Side-chain recognition between a minibinder and a pyridoxamine 5'-phosphate oxidase family protein

The target is a pyridoxamine 5'-phosphate oxidase family protein from Ferrimicrobium sp., and the sequence used may represent one domain of it.

Target sequence: MDDSTSHWTKLAVELDEHRNFWLATVNLDNTPHVAPIWGVVLEDRFLFYTSRVSRKARNIIRQPHVGLHLESAENVLIVYGNATDEGLPQHHPDVLTALEQKYDQPGDHDYLPSSDTSYDVLFSLNPTSALGWRLDDFEGSQIRWARKGNR

The starting design is a minibinder of 93 residues: GRRVSRAEIRSAVLLLSSPPIDNDPGDPFSEMLAKRRDPEAAARFKKLSGETRRKLLRLARDRRDAGLPIDEAAVRAFVERDLADDPQIDPDD

The predicted pose of the binder on its target:
Amino acid sequence: MDDSTSHWTKLAVELDEHRNFWLATVNLDNTPHVAPIWGVVLEDRFLFYTSRVSRKARNIIRQPHVGLHLESAENVLIVYGNATDEGLPQHHPDVLTALEQKYDQPGDHDYLPSSDTSYDVLFSLNPTSALGWRLDDFEGSQIRWARKGNR
Amino acid sequence: GRRVSRAEIRSAVLLLSSPPIDNDPGDPFSEMLAKRRDPEAAARFKKLSGETRRKLLRLARDRRDAGLPIDEAAVRAFVERDLADDPQIDPDD
């Protein structure tokens, strides 16, 4: 795997081109939980929000290992890492602005923390590894990345 | 402005605590699904303050974690205990 900063920057750009993501977290009994999220890339960091009472938030706070992936099995990007609690979205006006710019279709703003303060936790993804491929060009589209020293 | 009835609060909590919406309540996808199921209840939920919405999500979470249904008694106790001083809530129903 290639752990260079420039490879992550390219993966972060690809993440930001997609609206919806699946987030995998670990339940208290070590079973998986999978739920959709919205998120944005800002300064090469993937950030996502939810309510603090949600299952995904409670799972992350207890143990921060997550998996993040795109919607399609035909255009795959999977990112493994740890989520960090960044507190209230209202304390991050640059992130609020980025979310409003990304999710700008009619009705989208109703479901953003700038409009609904019950969405009250912001997480940042600290990636440790990623992989991806396109089904229609598997040999030419493969992506493997890991932080240096990741085994 | 307009006051919210206890029946409207009960409707909102029951919607958010119902399968499959209760898989991960309090995220935009759960609320978009709630809007498709019952747009009037979803609209009423969105008119509440963020503070009241957070309290309702906690009620749904706590009942779900305890394996308890959300029934009229639970909503009545919640309104009296946690929303007693909320001027947005109609004390009659």

The site on the target includes a strand running from His33 to Ile37, the aromatic residues Trp38, Tyr49, Tyr111 and Tyr119, and two oppositely charged patches. Arg55, Lys56 and Arg58 form the basic patch, near Val53, while Asp110, Asp116 and Asp120 form the acidic one. The binder meets this surface with a loop and a short helix spanning its residues 23 to 32, and with two later helices.

Every structure and binding outcome described here is a computational prediction, not a measurement. Each mutant is compared with its parent, the best design up to that point, and substitutions are always in the binder.

The double substitution Phe29→Gly and Asp65→Glu lowers computed binding. The parent's Phe29 rests against target Asn20, Pro36, Ile37 and Trp38, whereas glycine makes no lasting contact. Glu65 preserves the salt bridge to target Arg58. The loss of the ring is therefore the likelier cause, although the two changes are not separated.

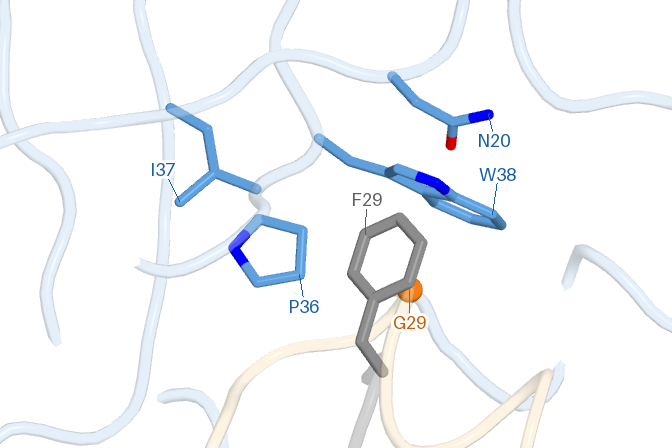
Phe29→Gly beside target Asn20, Pro36, Ile37 and Trp38, with the old side chain gray, the new one orange and target residues blue. These views use one predicted model apiece and draw its polar contacts as dashes; the text goes by what most predictions agree on, which may be fewer bonds.

With Asp24→Lys, computed binding goes down sharply, and the mutant cannot be placed on the target with confidence. Asp24 lies against target His33 and Ala35, hydrogen-bonds to the backbone of Arg55 and forms a salt bridge with Lys56. Lysine presumably replaces attraction to this basic patch with repulsion.

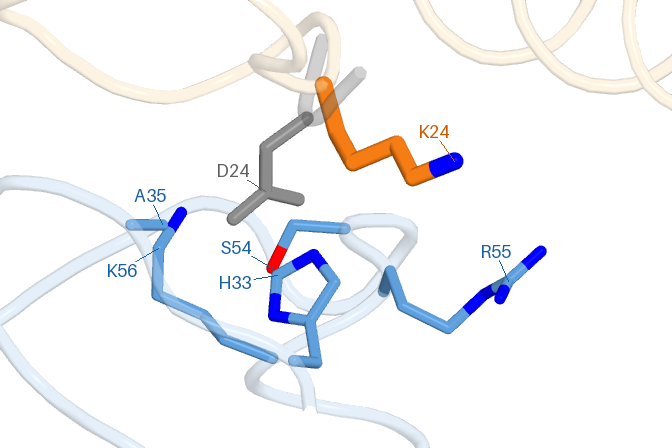
Asp24→Lys with target His33, Ala35, Arg55 and Lys56.

The combination of Pro25→Leu, Asp27→Ser, Phe29→His and Arg61→Leu is predicted to be beneficial. His29 still packs against target Pro36, Ile37 and Trp38, and its polar ring adds hydrogen bonds to Asn20 and Trp38. Leu61 lies on target Val53 and Ser54, removing a positive charge from beside target Arg58, though the binder's own Arg58 now approaches that residue. Ser27 gives up a salt bridge to target Lys56, and position 25 remains peripheral. The new hydrogen bonds and the leucine are plausible contributors, but no single change can be credited. This mutant becomes the parent.

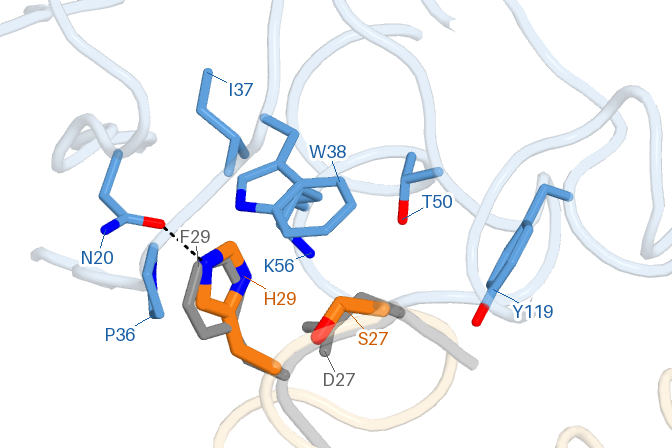
Phe29→His and Asp27→Ser with target Asn20, Pro36, Ile37, Trp38 and Lys56.

Computed binding falls when Asn23→Arg, Asp24→Tyr, Lys46→Arg and Arg54→Ser are made together. Arg23 lacks the asparagine's hydrogen bonds to target His33 and Val34, and Tyr24 trades the salt bridge with Lys56 for packing on Pro36. Ser54 only grazes the target, where arginine reached Thr117, Ser118 and Asp120. Arg46 reproduces the lysine's contacts with target Asp110 and Asp116, so the cost probably lies among the other three changes.

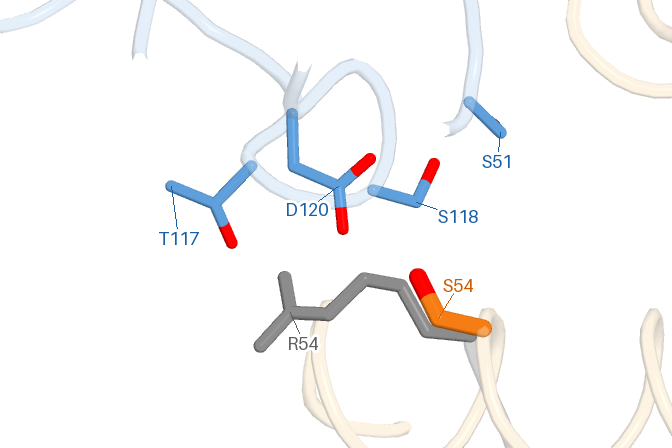
Arg54→Ser with target Ser51, Thr117, Ser118 and Asp120.

Glu31→Pro is predicted to be strongly deleterious, leaving no reliable bound arrangement. The parent's glutamate lies against target Tyr111 and Tyr119 and hydrogen-bonds to the latter. Proline cannot supply that bond and, lacking an amide hydrogen, may also distort the short helix.

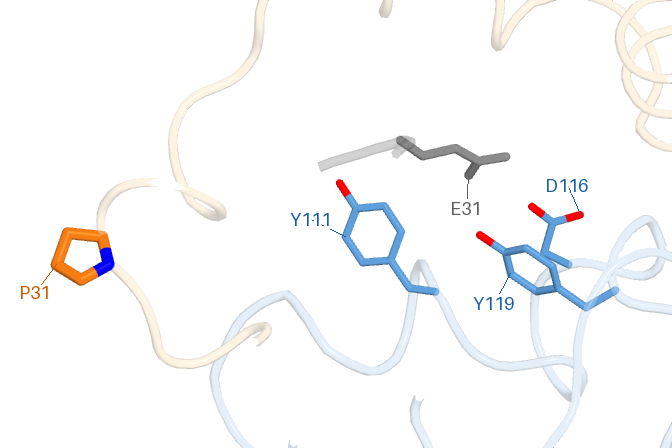
Glu31→Pro, laid onto the parent's pose, with target Tyr111, Asp116 and Tyr119.

Pairing Gly26→Gln with Gly50→Gln brings a large drop in computed binding. Gly26 bonds through its backbone to target Thr50 and Ser51. Gln26 keeps the Thr50 bond and gains one to Ser118, but loses the backbone pairing with Ser51. Gln50 adds hydrogen bonds to target Thr117, which glycine scarcely reached. Meanwhile binder Pro28 loses its packing on Tyr49 and Tyr119, suggesting that the added bulk unseats the binder at a cost the new bonds do not repay.

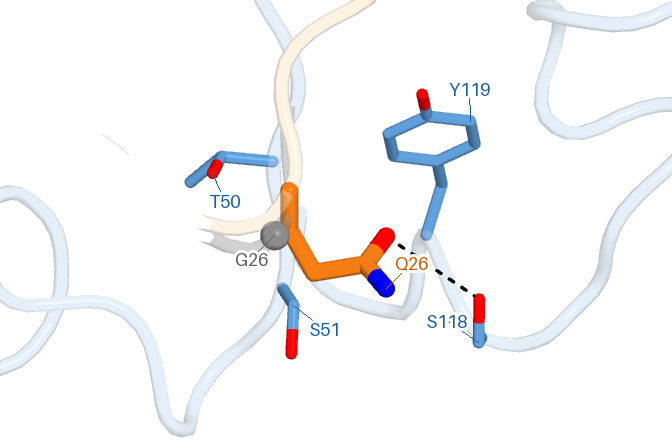
Gly26→Gln with target Thr50, Ser51, Ser118 and Tyr119.

For Gly26→Asp with Ser27→Glu, computed binding again goes down steeply, and no trustworthy complex emerges. Ser27 makes only glancing contact in the parent, while Gly26 brings its backbone right up to the target. Crowding at position 26 is a reasonable explanation, though the paired negative charges may also matter.

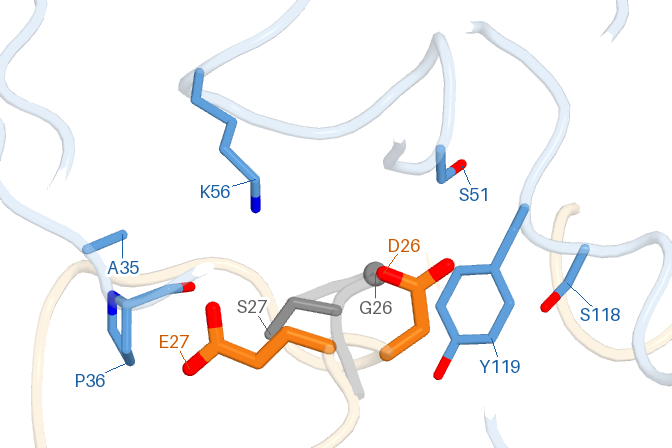
Gly26→Asp and Ser27→Glu with target Pro36, Ser51, Lys56 and Tyr119.

Glu31→Arg is predicted to be highly deleterious. The local chemistry looks attractive: glutamate sits near the like charge of target Asp116, whereas arginine forms a salt bridge with it, bonds to Ser51 and Ser118, and still packs on Tyr111 and Tyr119. However, the hydrogen bond to Tyr119 disappears, as do the backbone pairing of binder Gly26 with Ser51 and the packing of binder Pro28 on Tyr119. Repairing one charge mismatch apparently disturbs a more valuable arrangement around it.

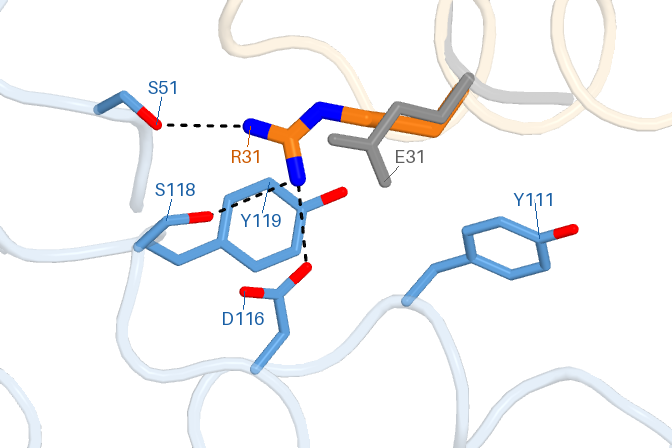
Glu31→Arg with target Ser51, Tyr111, Asp116, Ser118 and Tyr119.

Computed binding declines with Pro28→Leu. Leucine touches the same aromatic cluster as proline, namely target Trp38, Tyr49, Tyr111 and Tyr119. Its neighbors in the binder fare less well, since His29 loses its hydrogen bonds and Glu31 no longer packs on Tyr111. Proline's compact, rigid ring probably helps to position the helix as well as filling space.

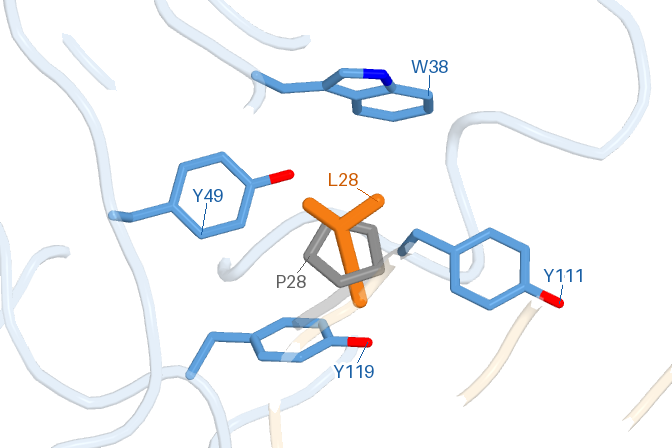
Pro28→Leu with target Trp38, Tyr49, Tyr111 and Tyr119.

A mutant carrying Gly50→Ala, Arg54→Tyr, Leu57→Val and Asp65→Glu shows much lower computed binding. Tyr54 packs on target Val53 in place of the arginine's contacts with Thr117, Ser118 and Asp120. Val57 also meets Val53, and Ala50 stays marginal. Glu65 fails to keep the aspartate's salt bridges to target Arg55 and Arg58, and binder Glu31 loses its bond to Tyr119. Modest nonpolar gains seem not to offset these polar losses.

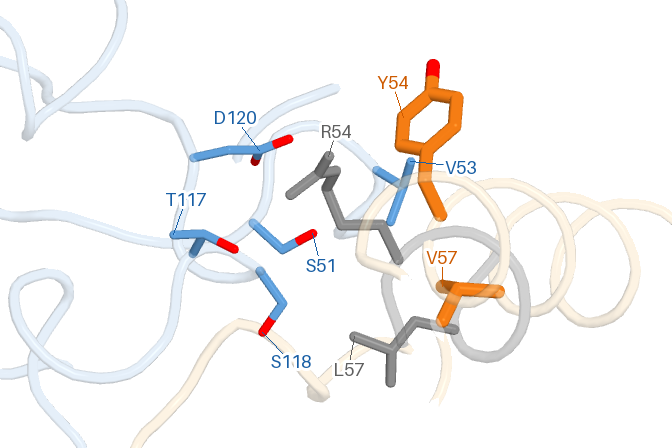
Arg54→Tyr and Leu57→Val with target Val53, Thr117, Ser118 and Asp120.

Together, His29→Met, Glu31→Tyr, Arg54→Ala and Leu61→Arg are predicted to be strongly deleterious. Met29 and Tyr31 preserve much of the packing but lose the hydrogen bonds to target Asn20, Trp38 and Tyr119. Ala54 retains contact only with Ser118, and Arg61 returns a positive charge to the basic patch. The Gly26 pairing with target Ser51 also breaks. Packing alone appears insufficient here, though the damage cannot be apportioned.

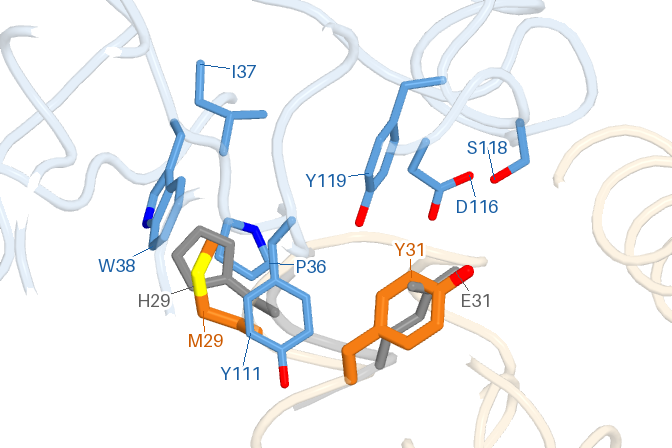
His29→Met and Glu31→Tyr with target Pro36, Ile37, Trp38, Tyr111 and Tyr119.

Gly26→Leu combined with Glu31→Arg sends computed binding far down, and the binder's position becomes uncertain. Arg31 is already costly by itself, so this mutant says little about leucine, except that it offers no rescue in a place where glycine hugs target Thr50 and Ser51.

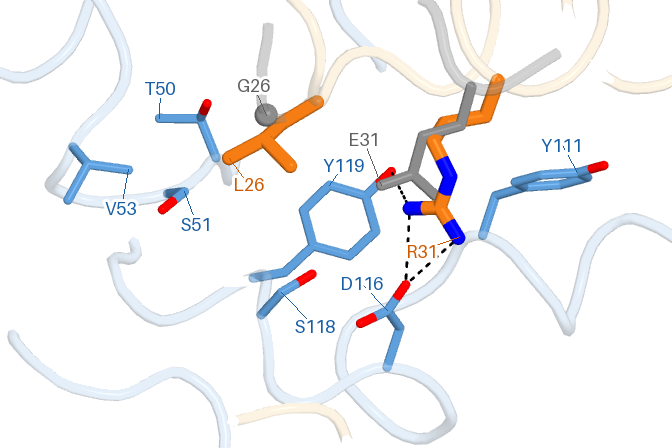
Glu31→Arg and Gly26→Leu with target Thr50, Ser51, Tyr111, Asp116 and Tyr119.

With Arg53→Lys and Arg58→Glu, computed binding goes up. Lys53 maintains the salt bridge to target Asp116 and adds packing on Ser118. Glu58 packs on target Val53 as the arginine did, but no longer presents a positive charge to target Arg58. It forms no salt bridge, so relief of repulsion is a plausible, though unisolated, source of the gain. Binder Arg54 shifts to Val53, giving up Thr117, Ser118 and Asp120 as packing or hydrogen-bonding partners, which suggests that those contacts are dispensable. Both substitutions pass into the new parent.

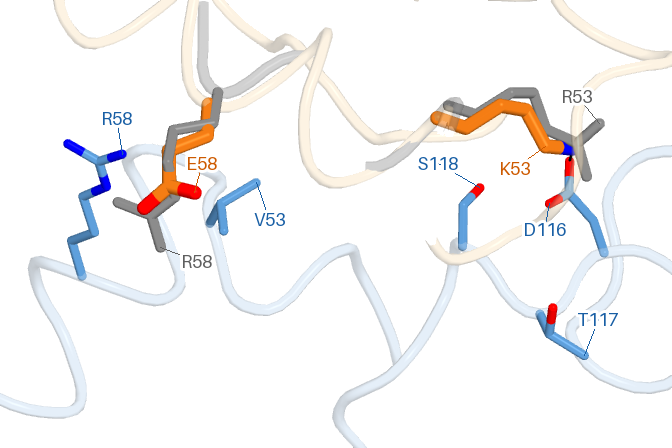
Arg53→Lys and Arg58→Glu with target Val53, Arg58, Asp116 and Ser118.

Asn23→Leu is predicted to be neutral. Asparagine hydrogen-bonds to target His33 and Val34, while leucine merely brushes His33. These bonds seem to add little net stability, perhaps because water can satisfy the same groups. The parent keeps Asn23.

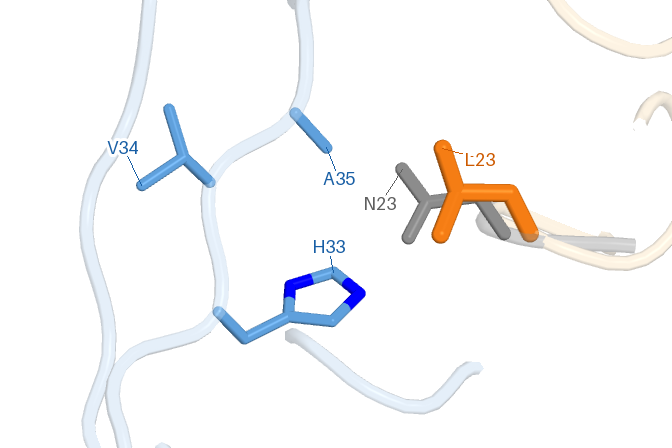
Asn23→Leu with target His33, Val34 and Ala35.

Leu59→Phe raises computed binding. Neither side chain makes a persistent contact with the target, so the interface does not explain the result. An effect on the binder's internal packing is possible but unproven. Phe59 is carried forward in the new parent.

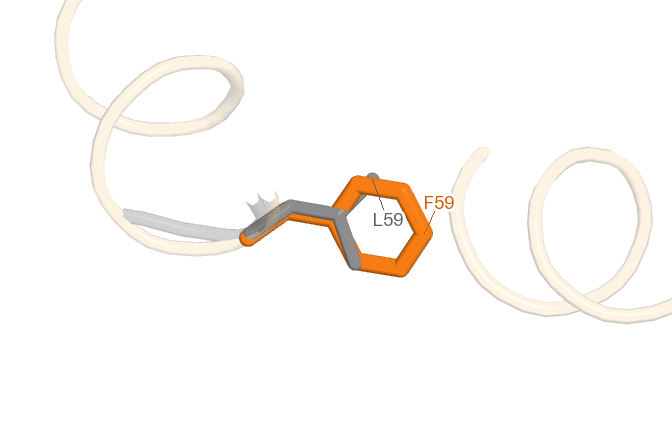
Leu59→Phe, with no target residue near enough to be drawn.

The pair Lys46→Glu and Gly50→Pro is predicted to be very deleterious. Lys46 bonds to the backbone of target Asp110 and forms a salt bridge with Asp116; glutamate loses both and sets a negative charge beside Asp116. Pro50 hardly reaches the target but may strain its helix. Binder Lys53 also loses its bridge to Asp116, and Gly26 its pairing with Ser51. Either substitution could start this disruption.

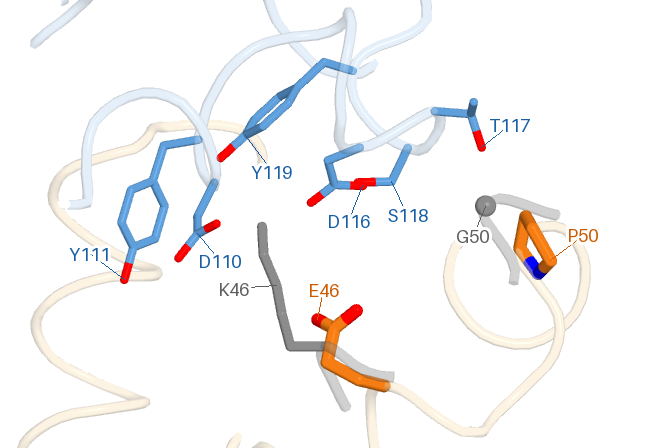
Lys46→Glu and Gly50→Pro with target Asp110, Tyr111, Asp116 and Thr117.

Computed binding drops markedly with Leu25→Arg, Leu57→Lys, Glu58→Asp and Asp65→Ser, and no dependable pose is found. In the parent, both leucines lie at the margin of the contact, Glu58 rests on target Val53, and Asp65 bridges to target Arg55 and Arg58. Adding positive charge near the basic patch while removing an acidic partner is a likely cause.

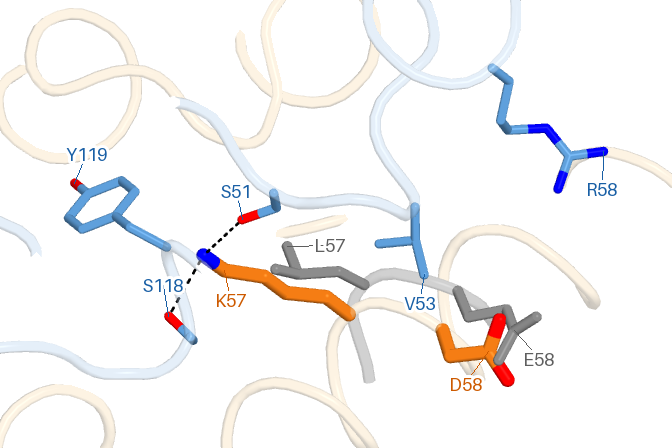
Leu57→Lys and Glu58→Asp with target Ser51, Val53 and Arg58.

The set Asn23→Met, Gly26→Thr, Ser27→Ile and His29→Val greatly reduces computed binding. Met23 leaves the target and Ile27 remains peripheral. Thr26 loses the backbone bonds to target Thr50 and Ser51, while Val29 only skims Pro36, abandoning Asn20, Ile37 and Trp38. Since position 23 tolerates leucine, the changes at 26 and 29 are the stronger suspects.

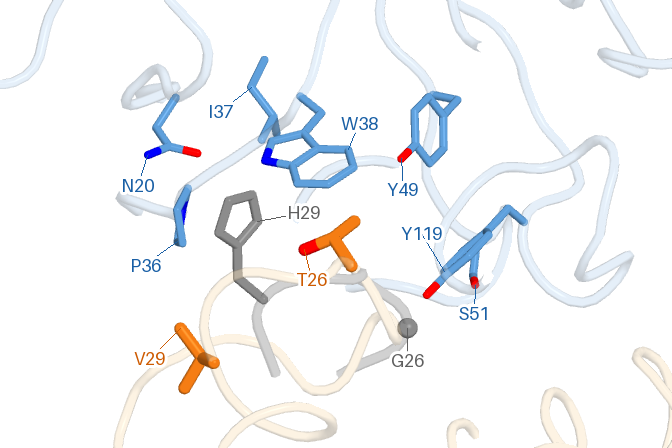
His29→Val and Gly26→Thr with target Asn20, Pro36, Ile37, Trp38 and Ser51.

The best design overall is the parent that acquired Phe59. It carries Pro25→Leu, Asp27→Ser, Phe29→His, Arg53→Lys, Arg58→Glu, Leu59→Phe and Arg61→Leu. Its computed binding is far above that of the starting design, and its interface is predicted with confidence.

Final sequence: GRRVSRAEIRSAVLLLSSPPIDNDLGSPHSEMLAKRRDPEAAARFKKLSGETKRKLLEFALDRRDAGLPIDEAAVRAFVERDLADDPQIDPDD

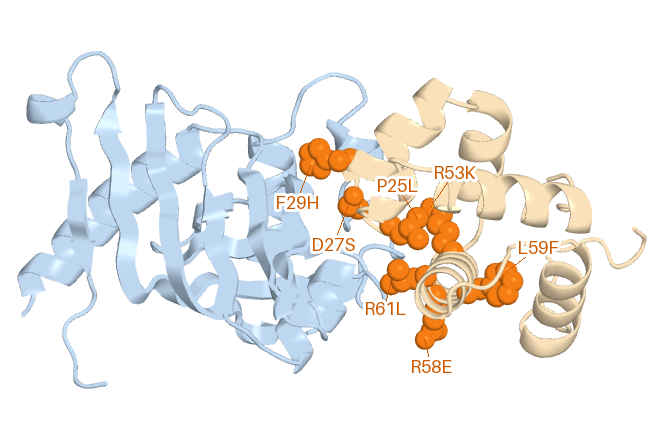
The final complex, with the target pale blue, the binder pale orange and the side chains that differ from the start as orange spheres.

The predictions favor a binder whose loop and short helix fit the target closely. They call for an acidic residue at position 24 facing target Lys56, glycine at 26 for backbone bonding to Thr50 and Ser51, and proline at 28 against the tyrosines. Position 29 suits a ring that covers target Pro36 to Trp38, with histidine adding hydrogen bonds, and position 31 suits glutamate bonded to Tyr119. Binder Met32, never varied, also packs on target Trp38 and Tyr111. Position 23 is more forgiving.

On the later helices, the predictions favor positive side chains at 46 and 53 toward target Asp116, and Glu58, Leu61 and Asp65 toward Val53 and the basic patch, although these preferences come from combined substitutions. Phenylalanine is preferred at 59, away from the interface. The changes to avoid are added positive charge near the target's basic patch, loss of the ring at 29, and replacement of Glu31 or the glycines at 26 and 50, with the caveat that neither glycine was changed alone. A new salt bridge or hydrogen bond is not expected to help if it unseats the binder from target Ser51 and Tyr119.